# Side-chain choices at an antibody–metallophosphatase interface

The target was a metallophosphatase, a type of enzyme that uses metal ions to hydrolyse phosphate esters. Its binding site combined a partly hydrophobic helix with strands and loops rich in charged residues.

Target sequence: MGNTVCWADLHLDHLKAAKARGFDTLKEYQEKVQDAWNDIVTPRTTVILVGDSALYYDGLAMIKKLPGKKVLILGNHDIERDNDIRDVLEVYDRVEGLWKHRKGLWFGHAPLHPSQLRGRRQVHGHTHETIIQDERYINVCWDHLKEGPVDLEKILTGEYRTYRKPELVREQVNG

The binder was an antibody Fv with a heavy chain (HC) and a light chain (LC).

Starting design: VH: QVQLVQSGAEVKKPGASVKVSCKASGYDIDDDVIHWVRQAPGQGLEWMGYIIPDLRIIKYNEKFRGKATMTSDTSASTAYMELSSLRSDDTAVYYCARNDPIPTRMAYWGQGTTVTVSS VL: DIVMTQSPSTLSASVGDRVTITCKASQDIGTNLAWYQQKPGKAPKLLISDITKLQSGVPSRFSGSGSGTEFTLTISSLQPDDFATYFCQQNAEVPRTFGQGTKLEIK

Backbone model:
Amino acid sequence: MGNTVCWADLHLDHLKAAKARGFDTLKEYQEKVQDAWNDIVTPRTTVILVGDSALYYDGLAMIKKLPGKKVLILGNHDIERDNDIRDVLEVYDRVEGLWKHRKGLWFGHAPLHPSQLRGRRQVHGHTHETIIQDERYINVCWDHLKEGPVDLEKILTGEYRTYRKPELVREQVNG
Amino acid sequence: QVQLVQSGAEVKKPGASVKVSCKASGYDIDDDVIHWVRQAPGQGLEWMGYIIPDLRIIKYNEKFRGKATMTSDTSASTAYMELSSLRSDDTAVYYCARNDPIPTRMAYWGQGTTVTVSS
Amino acid sequence: DIVMTQSPSTLSASVGDRVTITCKASQDIGTNLAWYQQKPGKAPKLLISDITKLQSGVPSRFSGSGSGTEFTLTISSLQPDDFATYFCQQNAEVPRTFGQGTKLEIK
């Protein structure tokens, strides 16, 4: 049995996102993602992609070729453009909307309202660089995980966290 | 209410083994990280490792690798730690502890199990 | 392994005193520091996570501060119930490590 890892908002075939992330071409960006993926993911690894992995067929085809078992948590862009749910189901081993994975965790692309967490933490994407200043939210966007997906073990143990304590966080001028 | 209830005190001779149990109530252990921590008489706390039953992950502090064996029985909501080849310096109180999802720290502790190893 | 060093090892104080306990990590642990209280014969109790976050039911006289490698637990006005041993603990990496403890004795 392999490990379980989490990543979000790869936007594999979205040129504007790749350029915003500092890459000149989609190919350059995709090669970095592929290298990071292959360093961590084996055929027995489960990869939970917490939404917005591909906008078009090319990104979806790339995911199909990457190693591991793939679980998609639907984001707002995964079936918005060229890919419909049937195309997505041909590539992913499992697809979820809002997933109550364990008693202590939600998986969902967009952050739930705090009143709906109901004593659980949420592994999420969608907000990219923006960190919710609440320890109950774990942001797994590529923007915080540029060198590869994070092991679910580290989320469960608290070794991976995106929350920063309010008194250690300087107020942003352009929030 | 989350509670962790450990098995009772044990007195063992050098060379024997002991298996300490940690039964959870008020939650299912397959959702969580279960830690084991020891405290020798008059000493501080020493982290031994954790088990994540649902992911089938066990991490040991290397100091205790080969000495301690962590297992679980999720149908019984029970974690176990077995100590082998006991020596007198294994005399300690052994705690199990569970992370709270919020915070992801050892928030819930068993009452401790005293293991005494004497000739 | 990350070594956590507490000072002082023993502290004697009177009810009403302001008490400060220091913890130093052998390397930068970010915000991955917790404080535990342990009374004789009892399991440790989590007081503070992430340097400053008080756990539910912990009196507001307890506070934490610090960053990186140096951290402080403060009790603003010592009460009789605060007689205990206090441990810092890092969660930045495996193995988890505790400080050696600070025994707080009330005169």
């Amino acid at each position: 049995m392999g490990n379980t890892v989490c990543w979000a908002d790869l936007h594999l075939d979205h040129l504007k996102a790749a350029k915003a992330r500092g890459f000149d071409t989609l190919k350059e960006y995709q090669e970095k993602v592929q290298d990071a993926w292959n360093d961590i993911v084996t055929p027995r690894t489960t990869v939970i992609l917490v939404g917005d992995s591909a906008l078009y067929y090319d990104g979806l085809a790339m995911i199909k070729k990457l190693p591991g078992k793939k679980v998609l948590i639907l984001g707002n862009h995964d079936i918005e453009r060229d890919n419909d749910i049937r195309d997505v189901l041909e590539v992913y081993d499992r697809v979820e909307g809002l997933w109550k994975h364990r008693k202590g965790l939600w998986f969902g692309h967009a952050p739930l309202h705090p009143s709906q967490l109901r004593g659980r933490r949420q592994v999420h994407g969608h907000t990219h660089e923006t960190i919710i200043q609440d320890e109950r939210y774990i942001n797994v966007c590529w923007d915080h995980l540029k060198e590869g997906p994070v092991d679910l073990e580290k989320i469960l143990t608290g070794e991976y966290r995106t929350y920063r304590k309010p008194e250690l966080v300087r107020e942003q001028v352009n929030g | 209410q989350v509670q962790l209830v450990q098995s009772g005190a044990e007195v063992k001779k050098p060379g024997a083994s002991v298996k300490v149990s940690c039964k959870a109530s008020g939650y299912d252990i397959d959702d969580d990280v279960i830690h084991w921590v020891r405290q020798a008489p008059g000493q501080g706390l020493e982290w031994m490792g954790y088990i994540i039953p649902d992911l089938r992950i066990i991490k040991y502090n290397e100091k205790f690798r080969g000495k301690a064996t962590m297992t679980s029985d999720t149908s019984a909501s029970t974690a176990y730690m077995e100590l082998s080849s006991l020596r007198s310096d294994d005399t300690a109180v052994y705690y199990c502890a569970r992370n709270d999802p919020i915070p992801t720290r050892m928030a819930y502790w068993g009452q401790g199990t005293t293991v005494t190893v004497s000739s | 392994d990350i070594v956590m060093t507490q000072s002082p090892s023993t502290l004697s104080a009177s009810v009403g005193d302001r008490v400060t306990i220091t913890c130093k990590a052998s390397q930068d642990i970010g915000t991955n520091l917790a404080w535990y209280q342990q009374k004789p014969g009892k399991a440790p109790k989590l007081l503070i996570s992430d340097i400053t976050k008080l756990q539910s039911g912990v009196p507001s006289r307890f506070s934490g501060s610090g960053s990186g490698t140096e951290f402080t637990l403060t009790i603003s006005s010592l009460q009789p119930d605060d007689f205990a041993t206090y441990f810092c603990q890092q969660n930045a990496e495996v193995p988890r490590t505790f400080g050696q403890g600070t025994k707080l004795e009330i005169k």

Numbering runs sequentially along each chain and follows no antibody scheme. All structures and binding outcomes here were computed, and none was measured. Each trial was built on and compared with the current lead, the best design up to that point.

## HC 59 and the target helix

Trial 1 made the replacement HC K59L, and predicted binding was reduced. The CDR-H2 lysine had rested against target E153 and formed a salt bridge with it. Leucine cannot pair with a carboxylate, which may explain the loss, although the variant could not be placed reliably on the target.

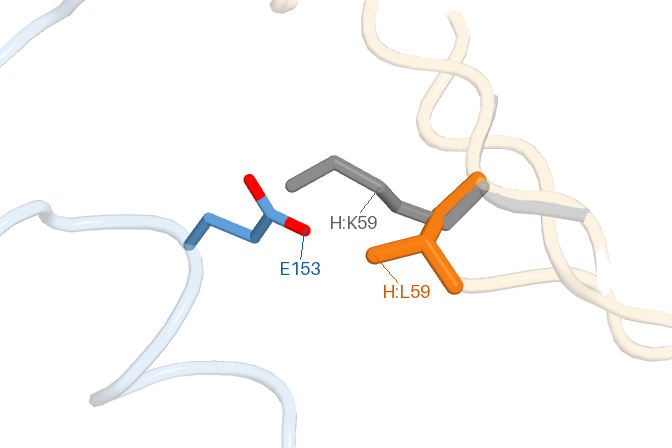
HC K59L beside target E153, with the old side chain gray, the new one orange and the target blue. Here and below, any dashes link polar atoms that lie close in one sampled model; only those that persist from model to model count as bonds in the text.

Once trial 2 combined HC K59H, HC R105L and LC E93H, the binder was predicted to grip more loosely than the current lead. Previously, HC K59 had paired with target E153, HC R105 had sat near the like-charged target R161, and LC E93 had grazed target E159. Loss of the salt bridge was again a plausible cause, but the binding geometry was uncertain and no replacement was isolated.

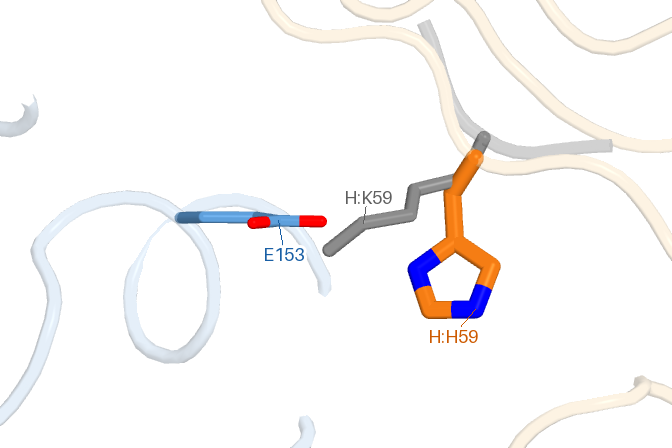
HC K59H beside target E153.

## CDR-H3, CDR-L3 and neighbouring loops

In trial 3, the binder with HC P103I was predicted to outbind the current lead by a wide margin. The CDR-H3 proline had only brushed target E135, and isoleucine lightly touched target E135 and R161. Packing was lost between HC Y50 and target E153, and from HC I102 and T104 to target R121. These contacts did not explain the gain, though removing proline may have relaxed the loop backbone. This variant became the current lead.

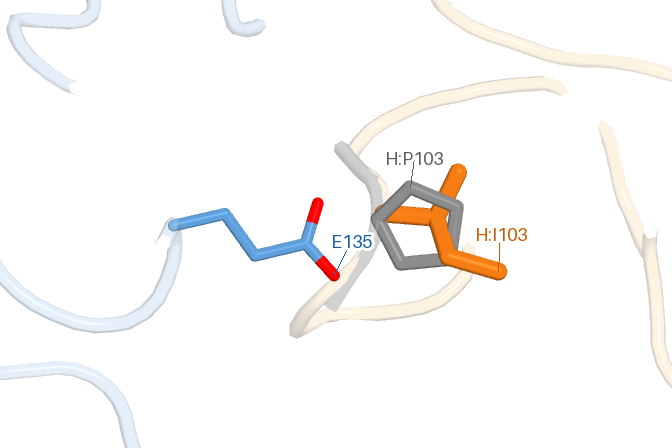
HC P103I beside target E135.

Following LC E93K in trial 4, modelled binding was essentially unaltered. Both side chains merely skimmed target E159, so this CDR-L3 position was probably too peripheral for a charge reversal to matter. LC E93 stayed.

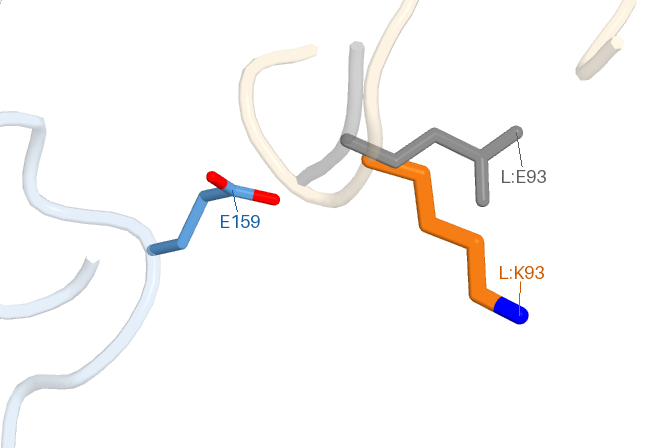
LC E93K beside target E159.

With HC D54E, HC I102L and LC R96Y in trial 5, the expected grip was far looser than the current lead's. HC D54 had formed a salt bridge with target R102, as had LC R96 with target E159, while HC I102 had nestled against target R120, E135 and R136. Even conservative replacements alter reach or branching, but with no dependable structure for the variant, the loss could not be assigned to any one change.

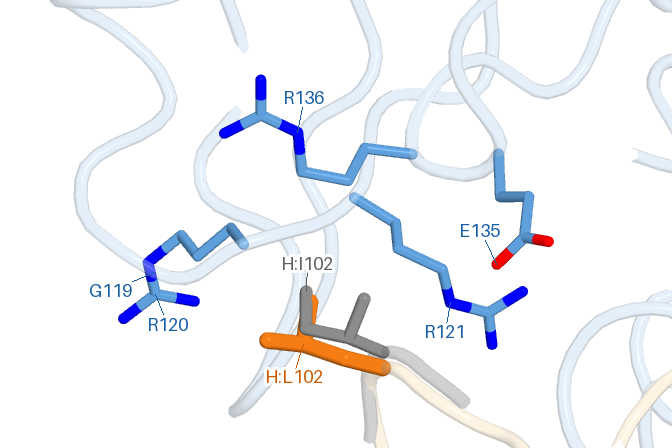
HC I102L among target G119, R120, R121, E135 and R136.

The trial 6 binder, with HC D32E, LC V94T and LC R96F, outbound the current lead in the prediction. HC D32 had grazed target R102, and glutamate grazed target K103 as well. LC T94 made a backbone hydrogen bond to target E159, which valine had scarcely reached. LC F96 kept arginine's packing against that glutamate but gave up the salt bridge.

Elsewhere, HC D31 gained a salt bridge with target K103, HC Y50 settled against target E153, and HC I52 against target L156. HC D54 stopped packing against target R102, and HC L55 against target L152 and L156. The benefit could be credited only to the set, and all three replacements were carried forward.

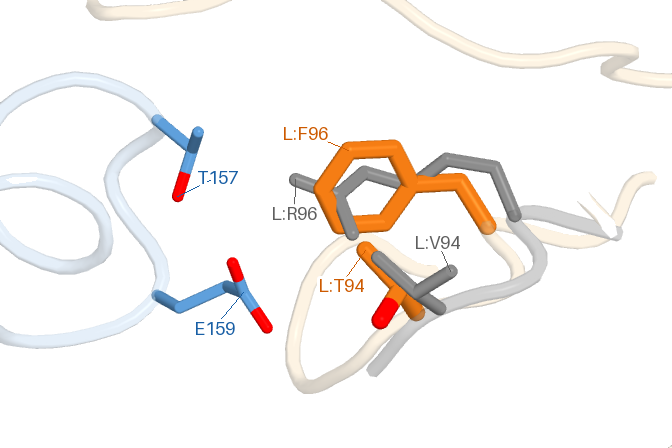
LC R96F and LC V94T with target T157 and E159.

## Around target K103 and R161

Following HC D28S in trial 7, predicted binding was enhanced. This CDR-H1 position exchanged a salt bridge with target K103 for a backbone hydrogen bond to it. New packing joined HC Y27 to target K103, HC L55 to target L152, and HC R56 to target M1. A small, neutral side chain may have let this already acidic loop sit better, and the replacement joined the current lead.

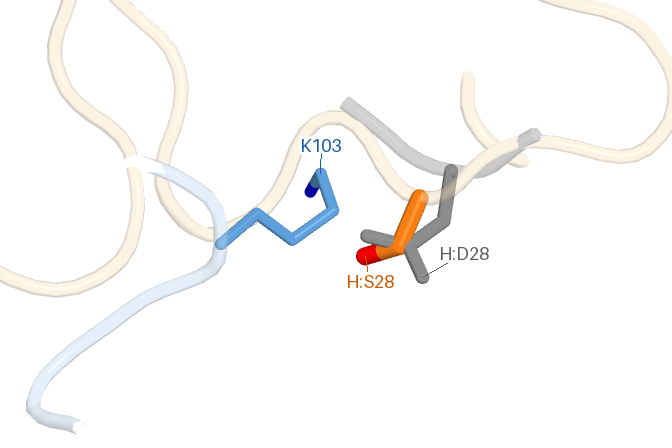
HC D28S beside target K103.

Once HC R105E was made in trial 8, the modelled grip was about as tight as the current lead's. Arginine had placed a positive charge near target R161, whereas glutamate formed a salt bridge with it. LC N32 gained contacts with target G158 and R161, and HC I102 shifted its packing from target R120 to R121. The cost of stripping water from the paired charges may have cancelled their attraction. HC R105 stayed.

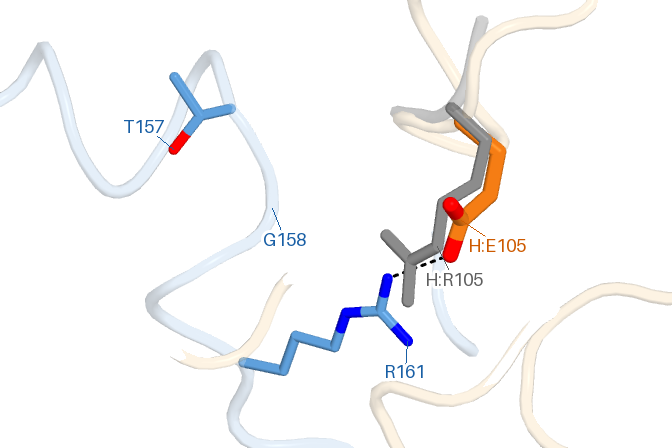
HC R105E with target T157, G158 and R161.

## The target helix and the loop after it

In trial 9, the binder with HC K59N was predicted to underperform the current lead. Asparagine hardly reached target E153, the lysine's salt-bridge partner. HC D30 gained a salt bridge with target K103, but CDR-H3 lost packing against target G104 and R120. Together with the leucine and histidine variants, this suggested that a long, positive side chain suited HC 59.

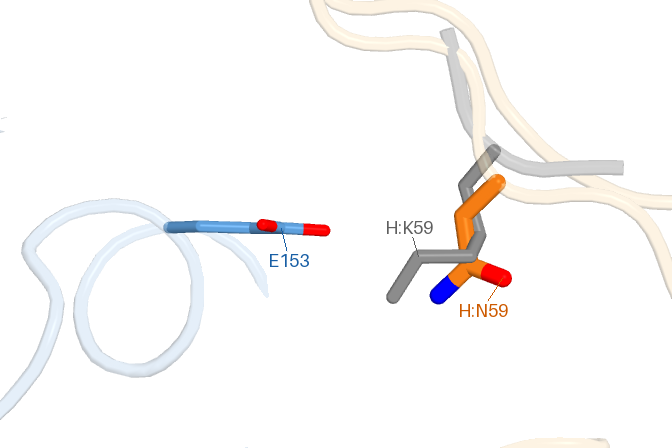
HC K59N beside target E153.

Following LC F96I in trial 10, computed binding was reduced. Phenylalanine had lain against target E159, but isoleucine made no lasting contact, and the backbone hydrogen bond from LC T94 to that glutamate disappeared. The smaller, branched side chain apparently lacked the reach of phenylalanine or the original arginine.

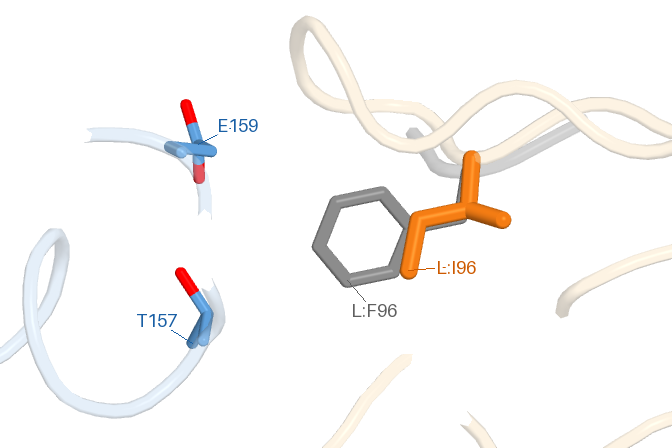
LC F96I with target T157 and E159.

Once HC L55E was made in trial 11, the binder was expected to hold far more loosely than the current lead. Leucine had leaned on target L152. Glutamate instead met target R102 and L156, forming a salt bridge with the arginine. Meanwhile, target K103 lost its packing with HC Y27, its hydrogen bond with HC S28 and its salt bridge with HC D31. A charge beside the hydrophobic patch probably cost more than it returned, and may have displaced CDR-H1.

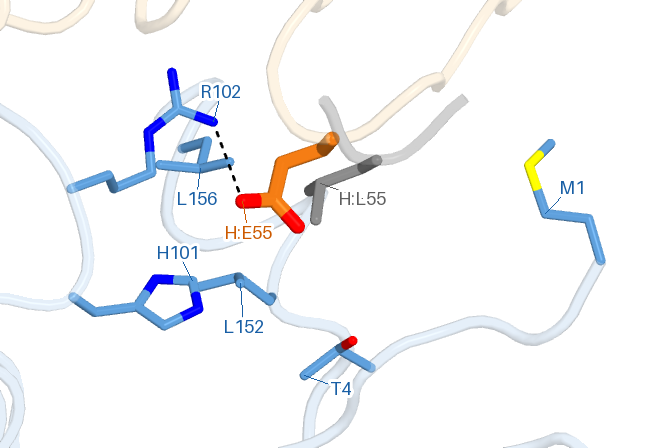
HC L55E among target M1, T4, H101, R102, L152 and L156.

The trial 12 binder, with HC I57K, matched the current lead in predicted binding and was not kept. Lysine preserved isoleucine's packing against target E153 and added packing and a hydrogen bond with target N3. HC K59 lost its salt bridge to target E153, a loss that the new contacts or the nearby positive charge may have offset.

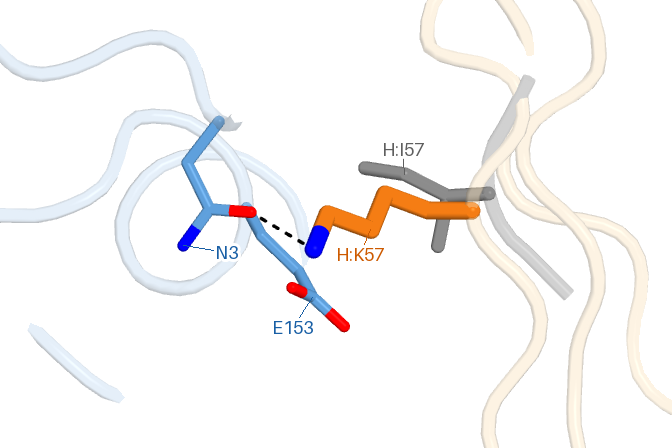
HC I57K with target N3 and E153.

## From the helix end to the rim

Following LC T52F in trial 13, predicted binding was about the same, so threonine stayed. Neither residue at this CDR-L2 position held a steady contact with the target, which probably left the added ring nothing to contribute.

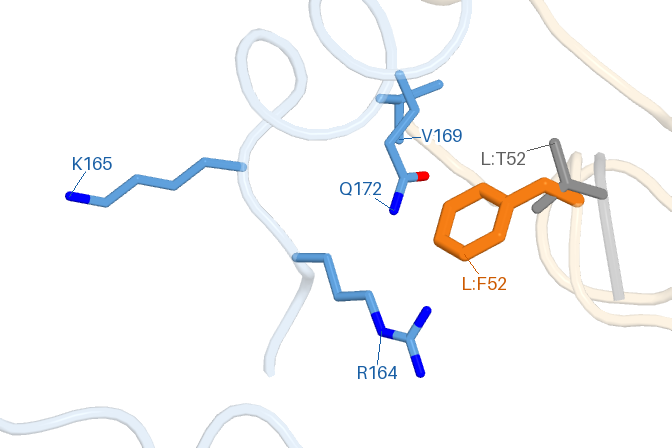
LC T52F with target R164, K165, V169 and Q172.

With HC N99H in trial 14, the binder was expected to grip about as tightly as the current lead. The CDR-H3 asparagine had brushed target L156 and T157. Histidine hydrogen-bonded to the backbone of the former and pressed against the latter, but HC P101 lost its packing against target G104. These changes seemed to balance, and HC N99 stayed.

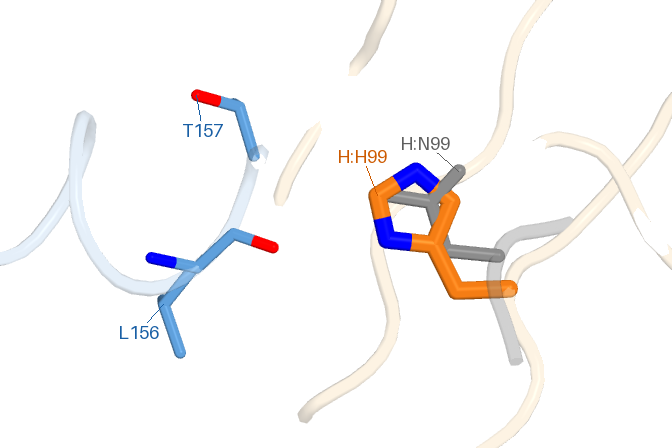
HC N99H with target L156 and T157.

In trial 15, the binder with HC R56Y matched the current lead in modelled binding and was set aside. Arginine had rested on target M1, whereas tyrosine found no steady partner. A new hydrogen bond between LC N32 and target R164 came with no net benefit.

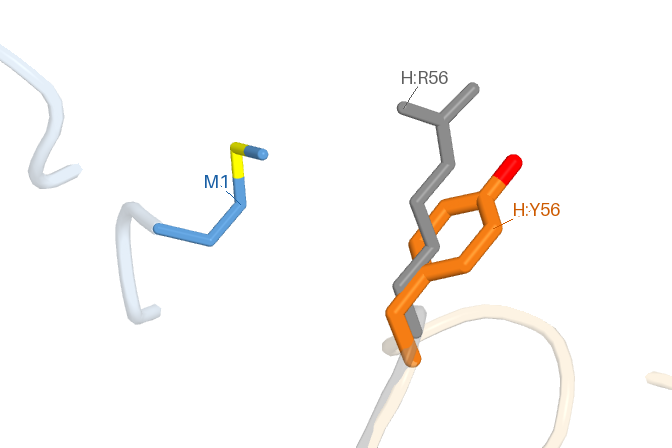
HC R56Y beside target M1.

Following HC R56G in trial 16, computed binding was again essentially unaltered. Glycine also gave up the contact with target M1, suggesting that this contact contributed little. The current lead kept its arginine.

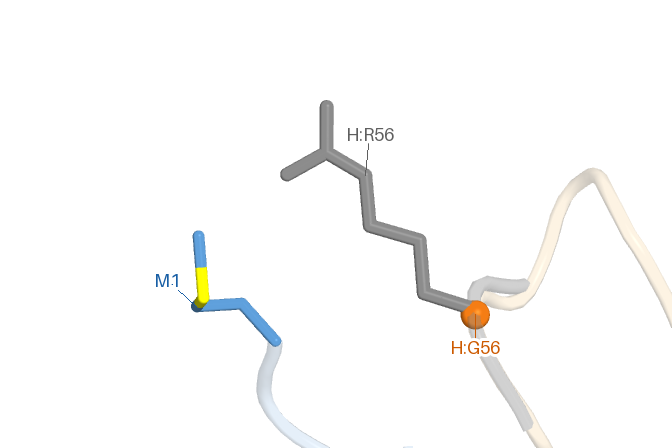
HC R56G beside target M1.

Once LC V94T had been established, trial 17 changed that position again with LC T94K, and the predicted grip was about as tight as the current lead's. Threonine's backbone hydrogen bond to target E159 gave way to packing against that residue and salt bridges with target E153 and E159. HC K59 also gained packing against target E153. Ordering and desolvating a flexible lysine may have consumed the gain, and threonine stayed.

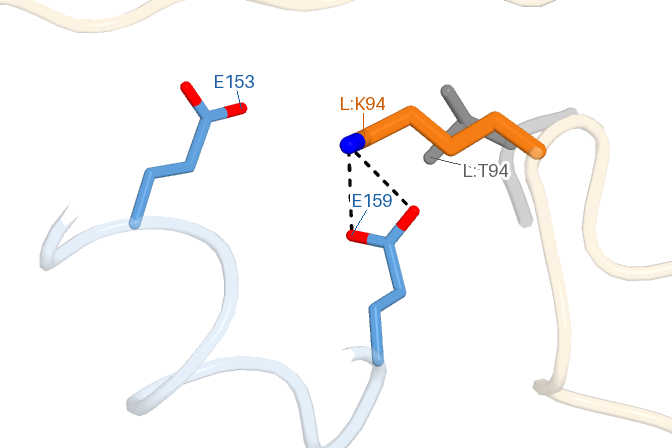
LC T94K with target E153 and E159.

## The interface as a whole

The best design came from trial 7 and carried HC D28S, HC D32E, HC P103I, LC V94T and LC R96F. It was predicted to bind far better than the start, with a confidently modelled interface.

Final design: VH: QVQLVQSGAEVKKPGASVKVSCKASGYSIDDEVIHWVRQAPGQGLEWMGYIIPDLRIIKYNEKFRGKATMTSDTSASTAYMELSSLRSDDTAVYYCARNDPIITRMAYWGQGTTVTVSS VL: DIVMTQSPSTLSASVGDRVTITCKASQDIGTNLAWYQQKPGKAPKLLISDITKLQSGVPSRFSGSGSGTEFTLTISSLQPDDFATYFCQQNAETPFTFGQGTKLEIK

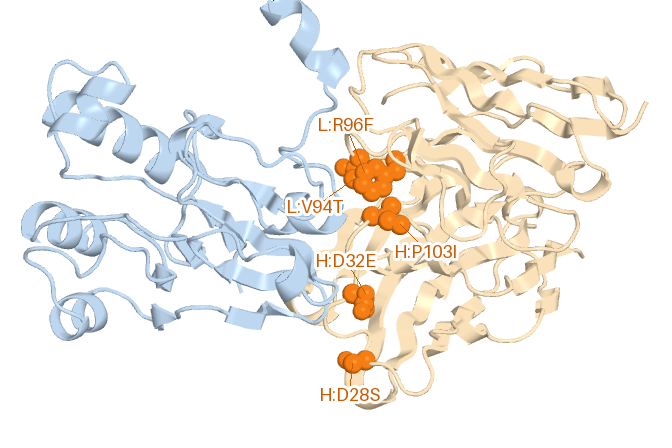
The whole final complex, with the target pale blue, the binder pale orange and side chains that differ from the start as orange spheres.

At target R102 and K103, the predictions favored a binder with acidic partners at HC 31, 32 and 54, but a small, neutral serine at HC 28. Along the helix, the favored design covered target L152 and L156 with hydrophobic HC V33, I52 and L55, and met target E153 with the hydrogen-bonding HC Y50 and the long, positive HC K59.

In CDR-H3, the predictions strongly preferred isoleucine to proline at HC 103, beside the packing of HC P101 and I102. At target E159, they favored an aromatic ring at LC 96 together with the backbone hydrogen bond of LC T94. LC D50 and K53 supplied opposite charges for target R161 and E135, though neither was varied.

The predictions argued against an acid at HC 55, the removal of lysine at HC 59, a smaller branched side chain at LC 96, and the combination of HC D54E, HC I102L and LC R96Y. Extra salt bridges or hydrogen bonds did not by themselves improve predicted binding, so a new contact had to be weighed against those it displaced.